A tryptophan in a loop of the target, a bacterial DUF6876 domain-containing protein, is the landmark of the site studied here. Aspartates lie close by in the same loop, and a neighbouring helix adds a second tryptophan. The binder is a nanobody, and each chain is numbered sequentially. All structures and binding outcomes here are computed, not measured.

Target sequence: MLTESGLRQFTGTTQWFRHLSGYLYTDGVQYVAEQGGAYWLLDKILFITRAKARLQEFGVWKLSVREDHTAQLVCEDGNYHKLYDEKIDWTDFPLKKIELWFENGVLILPSEH

Starting nanobody: EVQLVESGGGLVQPGRSLTLSCAASGFLISYIPMGWYRQAPGKQRELVAAIGNFKTRYADSVKGRFTISRDNAKNSIYLQMNSLRPEDTALYYCAALFGGIDSDYWGQGTQVTVSS

Structure prediction before any mutation:
């Protein structure tokens, strides 16, 4: 199960994985996907990024999960300007929030930067 | 092509049971949050049941009577509906709660009518 303490172990990256979109993700992001049941989140982020050129340079992706298990998926640029915003009707993602960065064709954890 | 096809609806008497099926094609459902929605005439569509990787969720009105399940080998989800009431009468839709550039995929729906 995904935990905040487990996320803290990923301070660099030693391995990359190729996603069906053609983009890469790190071993830290794989940990989120496997332990958080969140491969759907990787799919959304990476396929949306492939479809929208303005997202392809750099994006800060934030998932926020409410007490009623609805969620909001937002992508911002590096200056807090919102580039993407979507409501998710229900998720069982185990944390109240997660932040992932898309940079240079790779989805990473902020701690791996 | 992505498709969701619901089946199993029909006319049933109050107190009886019915099982809805939703078969997916064009994608694998094993990692995707899936749900059943329903819409009665003149009402808004409501989430009846959802299944994720760890948890299921039910609307309060169906809790204890309805059970959602997933069969990855058949690429399908199911809704077992027990102790049916006239208030359960609605068009029932299967949905994938996200998708690439399309945020949701929906079937055409299957009608459930609970009447004497």

At the start, binder A50, R57 and L97 lie against the loop tryptophan, target W90, while binder P33 and F98 meet the helical one, W40. CDR2 residues N53, F54 and K55 form backbone hydrogen bonds to target D92, and framework Y37 bonds to target D89. Each candidate makes swaps in the working design, the best nanobody so far.

## Candidate 1: L28→T/I32→Y

Neither of these CDR1 residues has a steady target contact. The pair of swaps is expected to enhance affinity greatly, and the candidate becomes the working design. Y32 rests against target W40 and D43 and hydrogen-bonds to D43, while T28 stays unengaged. Binder F54 also gains target P94, and binder K55 gains target H69. The tyrosine's ring and hydroxyl offer a plausible explanation, but neither swap is tested alone.

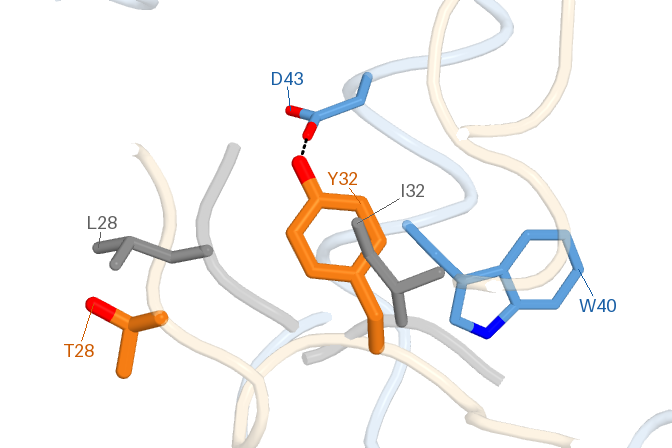
L28→T/I32→Y with target W40 and D43, showing old side chains in gray, new ones in orange and target residues in blue. Dashes in these pictures mark polar contacts in a single prediction; the discussion ignores those that don't recur across predictions.

## Candidate 2: F54→L/T56→W

In CDR2, F54 lies against target M1, G36, G37, D92 and P94, while T56 grazes W90. A large loss of affinity is expected, so the working design stands. The model cannot place this variant reliably. Either the missing ring or the added bulk near W90 could be responsible.

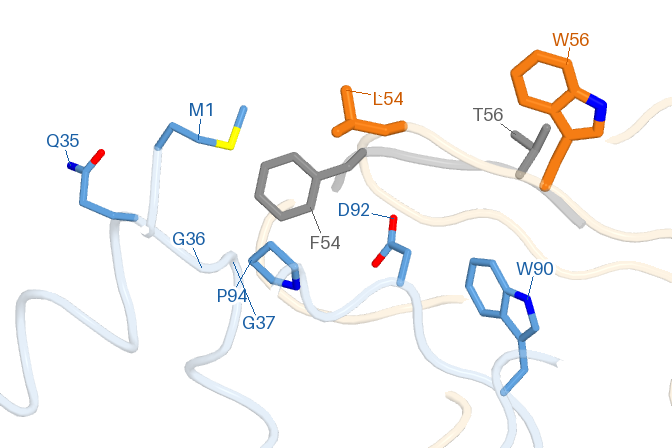
F54→L/T56→W with target M1, G36, G37, W90, D92 and P94.

## Candidate 3: I101→D

I101 in CDR3 touches target F47. Predicted affinity is essentially unchanged, and the swap is not kept. The aspartate finds no steady partner, which suggests that the hydrophobic contact contributes little.

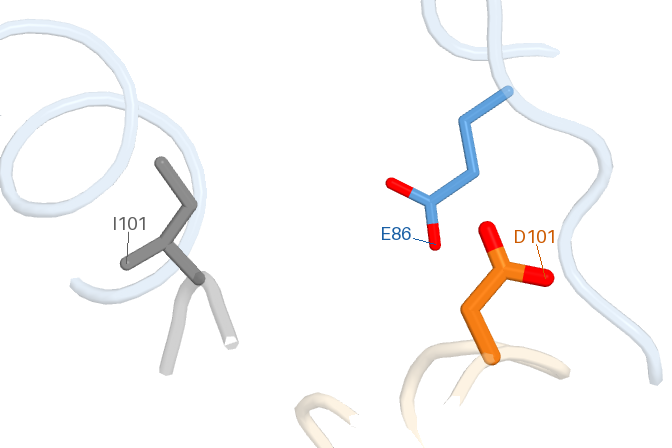
I101→D near target E86, with the old binder laid onto the new pose.

## Candidate 4: F54→Q/F98→E

F54 covers the patch around target G36 and P94, and F98 in CDR3 brushes target W40 and K44. Together the swaps are expected to reduce affinity sharply, and both are dropped. No dependable pose emerges. Trading two aromatic rings for polar groups probably costs nonpolar packing, though the share of each is unknown.

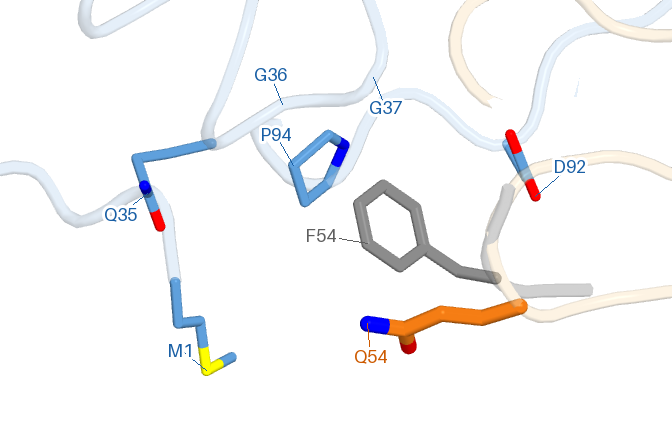
F54→Q with target M1, G36, G37, D92 and P94.

## Candidate 5: G52→Y/K55→E

In CDR2, G52 lightly touches target W90 and D92, while K55 contacts target H69 and D92. Expected affinity falls steeply, and the working design is retained. The binding mode is uncertain. Tyrosine may not fit where glycine sits, and glutamate may be repelled by D92.

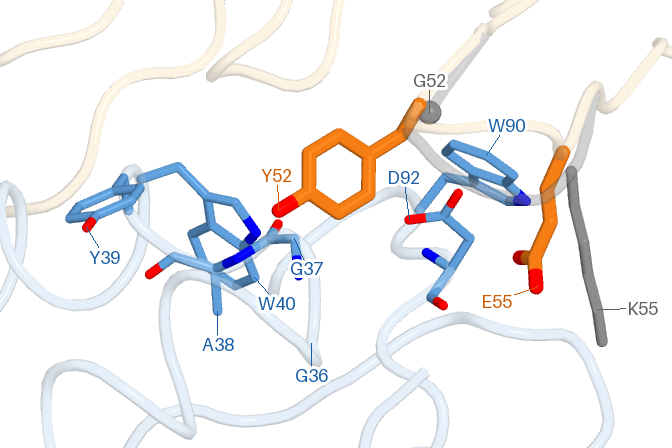
G52→Y/K55→E laid onto the earlier design's pose, with target G37, W40, W90 and D92.

## Candidate 6: I51→W/F54→I

I51 in CDR2 makes marginal contact with target W90, and F54 occupies its patch beside target D92. This candidate is expected to reduce affinity greatly and is set aside. With no trustworthy pose, the cause is open: branched isoleucine may be a poor substitute for a flat ring, or tryptophan may distort CDR2.

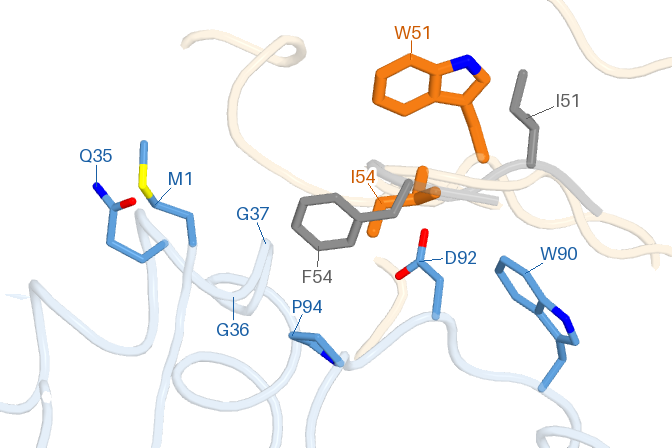
I51→W/F54→I with target M1, G36, G37, W90, D92 and P94.

## Candidate 7: F54→N

Here F54, which spans target M1, G36, G37, D92 and P94, changes alone. The single swap is enough for a large predicted loss of affinity, so F54 stays. The complex is not modelled with confidence. A small polar amide probably cannot replace a ring lying over glycine backbone and nonpolar side chains.

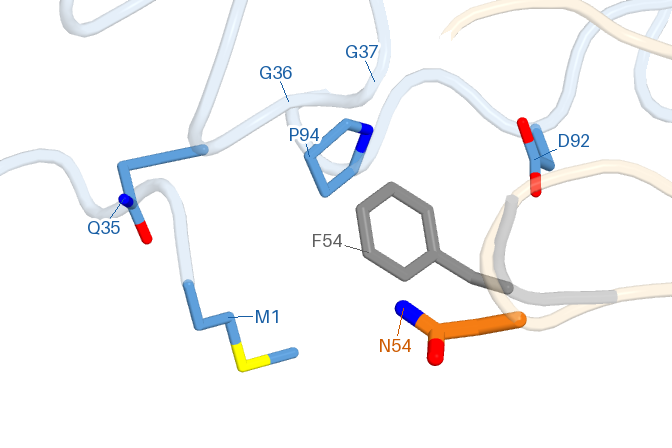
F54→N with target M1, G36, G37, D92 and P94.

## Candidate 8: K55→T

Binder K55 leans on target H69 and D92 and bonds to D92 through its backbone. Affinity is expected to hold steady, and lysine is retained. Threonine loses the packing but keeps the hydrogen bond, so the main chain appears to matter more than the positive charge.

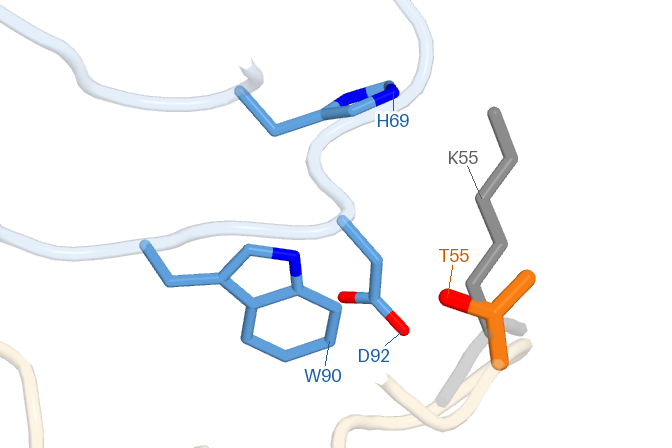
K55→T with target H69, W90 and D92.

## Candidate 9: P33→Y

P33 in CDR1 sits against target W40. The swap makes no clear difference to predicted affinity and is not adopted. Tyrosine contacts target W40, W90, T91 and D92, hydrogen-bonding to all but W90, while binder A50 loses its contact with W90. That loss, or the cost of burying polar groups, may offset the new bonds.

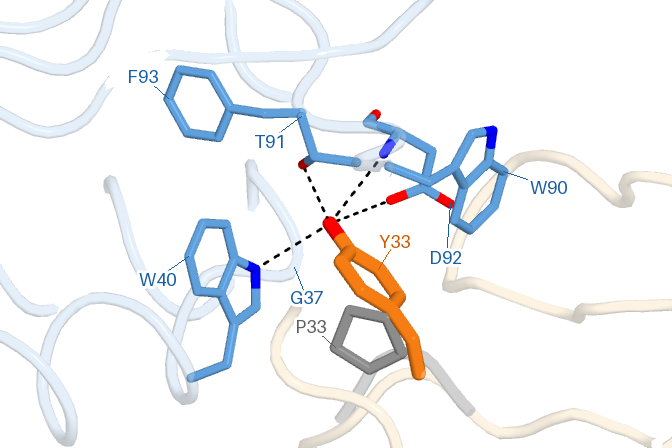
P33→Y with target W40, W90, T91 and D92.

## Candidate 10: D104→G

D104 in CDR3 has no lasting contact with the target. Its replacement is expected to enhance affinity and enters the working design. Glycine has no steady partner either, so contacts do not explain the gain. Removing a negative charge may suit this acidic site, or CDR3 may benefit from a freer backbone.

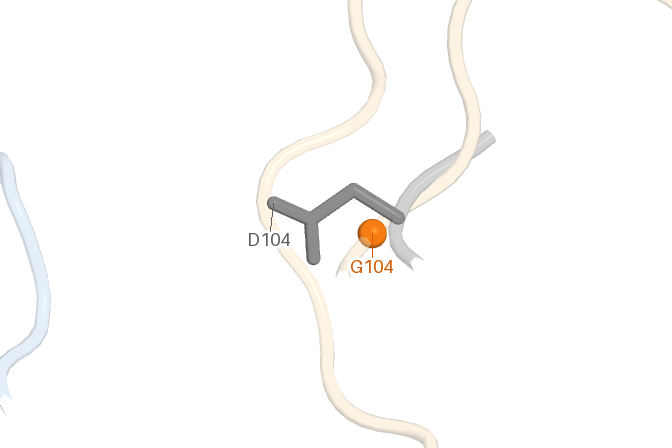
D104→G, with no target residue close enough to be drawn.

## Candidate 11: I101→M

In the current working design, I101 lacks a steady target contact. With methionine, expected affinity stays level, and isoleucine remains. The new side chain only skims target D89. Like the aspartate variant, this suggests a tolerant, peripheral position.

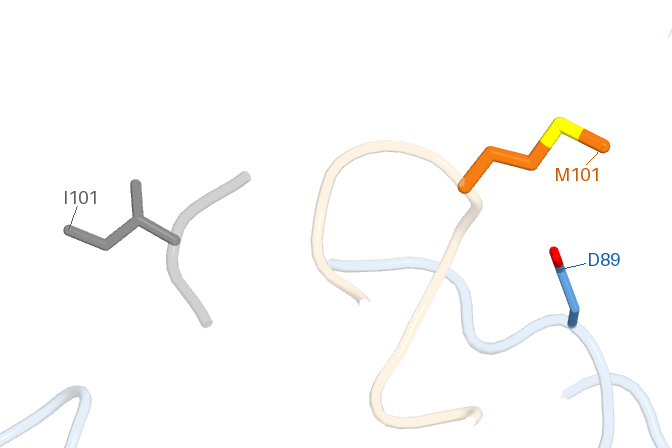
I101→M near target D89, with the old binder laid onto the new pose.

## Candidate 12: F98→I

Binder F98 rests on target W40. Little change in affinity is expected, and the swap is not carried forward. I98 gives up that packing and forms a backbone hydrogen bond to target K44. The two interactions may balance, or both may be minor.

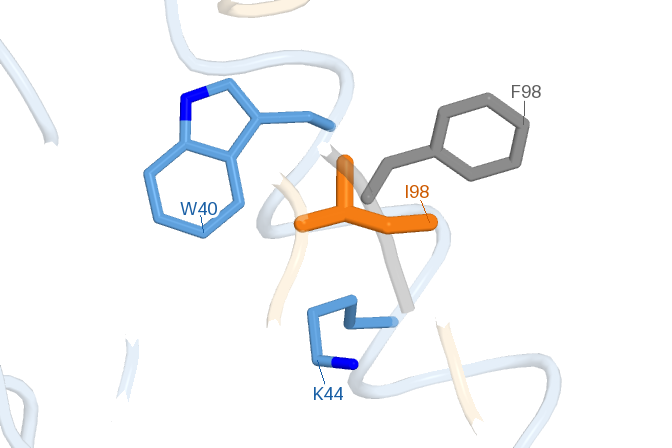
F98→I with target W40 and K44.

## Candidate 13: G52→I

Binder G52 lies just within reach of target W90 and D92. Isoleucine is expected to reduce affinity severely, so glycine stays. The model finds no convincing pose. A bulky side chain probably keeps CDR2 from approaching D92, which would also fit the tyrosine in candidate 5.

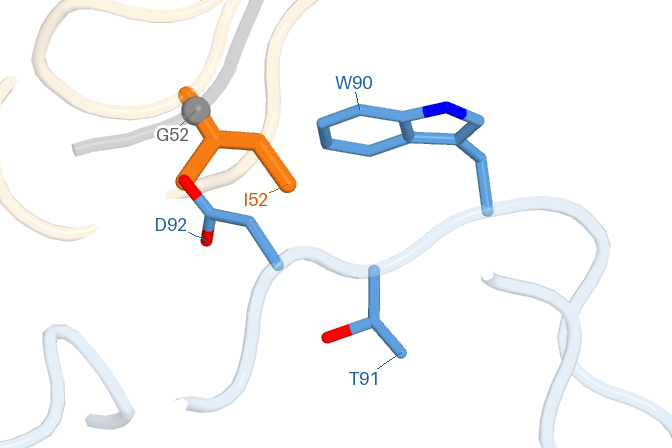
G52→I with target W90, T91 and D92.

## Candidate 14: P33→L

Binder P33 now touches both target W40 and W90. The prediction is reduced affinity, and proline is kept. Leucine holds both contacts and adds target T91, and binder G99 gains a backbone bond with target D89. However, binder Y37 loses its bond to D89, F54 leaves target G37, and K55 leaves W90. Since the larger tyrosine is tolerated, leucine's branched shape is a likelier cause than its size.

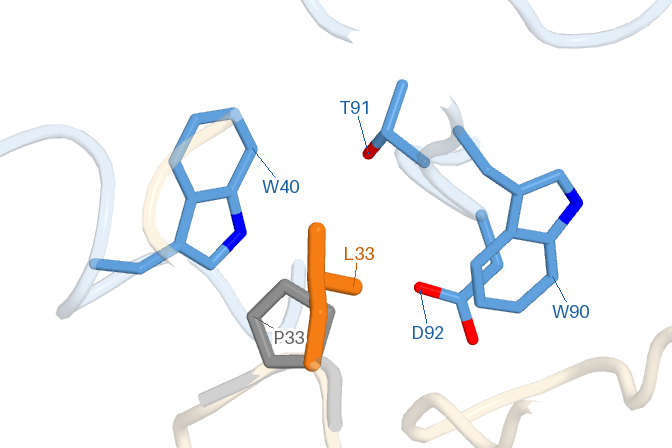
P33→L with target W40, W90, T91 and D92.

## Candidate 15: R57→Y

R57 in CDR2 lies against target W90. The swap is expected to enhance affinity, and it joins the working design. Tyrosine contacts the same residue, so the gain may reflect better packing, with a rigid aromatic ring suiting the indole more than a flexible, charged chain does.

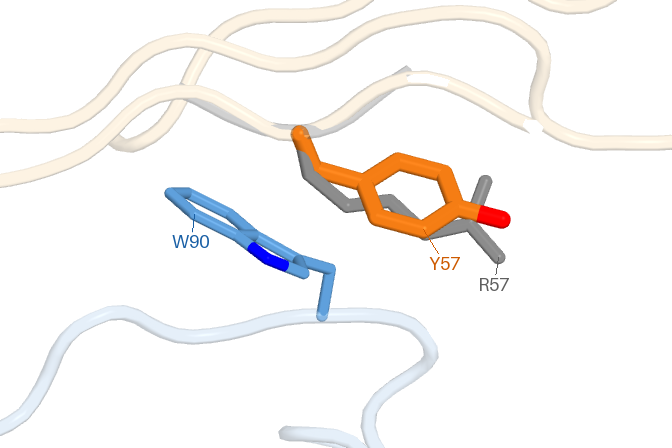
R57→Y with target W90.

## Candidate 16: F54→R

Binder F54 contacts target M1, G36, D92 and P94. Predicted affinity drops, and the working design is unchanged. Arginine keeps the backbone bond to D92 and the contact with P94, and adds a bond to the D92 backbone, but loses M1 and G36. Its long chain and flat tip seem to replace the ring only in part.

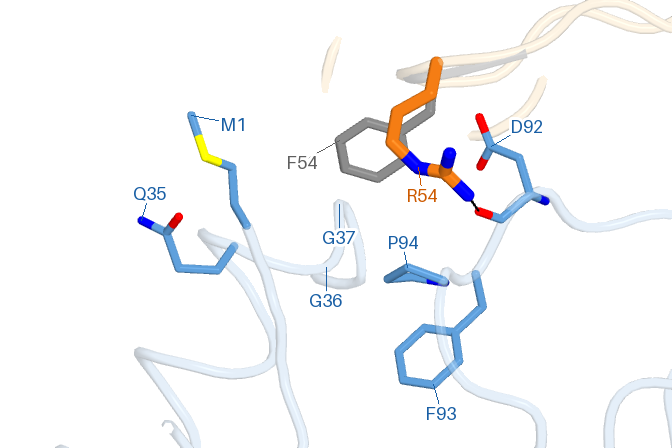
F54→R with target M1, G36, D92 and P94.

## Candidate 17: Y31→I

Y31 in CDR1 sits against target Y39 and shares a backbone hydrogen bond with target W40. Affinity is expected to be about the same, and tyrosine stays. Isoleucine still meets Y39, although the hydrogen bond disappears and binder P33 loses target W90. Nonpolar contact with Y39 may be sufficient here.

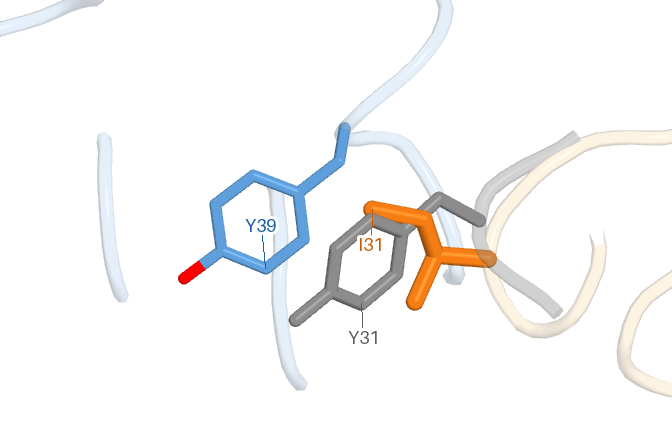
Y31→I with target Y39.

## The final design

The best design overall is candidate 15, which carries L28→T/I32→Y/R57→Y/D104→G. These swaps are expected to enhance affinity greatly over the start, and the interface is modelled with moderate confidence.

Final sequence: EVQLVESGGGLVQPGRSLTLSCAASGFTISYYPMGWYRQAPGKQRELVAAIGNFKTYYADSVKGRFTISRDNAKNSIYLQMNSLRPEDTALYYCAALFGGIDSGYWGQGTQVTVSS

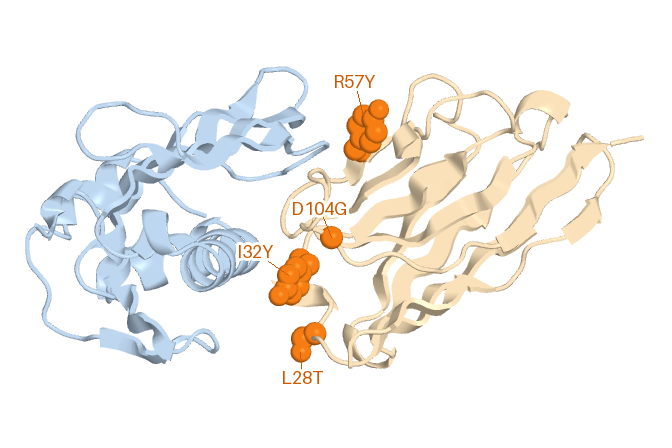
The final complex, with the target in pale blue, the binder in pale orange and side chains that differ from the start as orange spheres.

## What the target wants

The predictions favor a CDR2 that presents the backbone of residues 53 to 55 to target D92, with glycine at 52 and phenylalanine at 54 to cover target M1, G36 and P94. Target W90 is best served by tyrosine at binder position 57, alongside P33, L47 and A50. In the best design, binder Y32 meets target W40 and D43, while binder Y37 and S103 hydrogen-bond to target D89 and E86, respectively. Glycine is preferred to aspartate at binder position 104.

Binder positions 31, 55, 98 and 101 tolerate the single swaps tried. The predictions disfavor bulk at 52, loss of the aromatic ring at 54 and leucine at 33, and they do not reliably reward extra contacts that displace existing ones.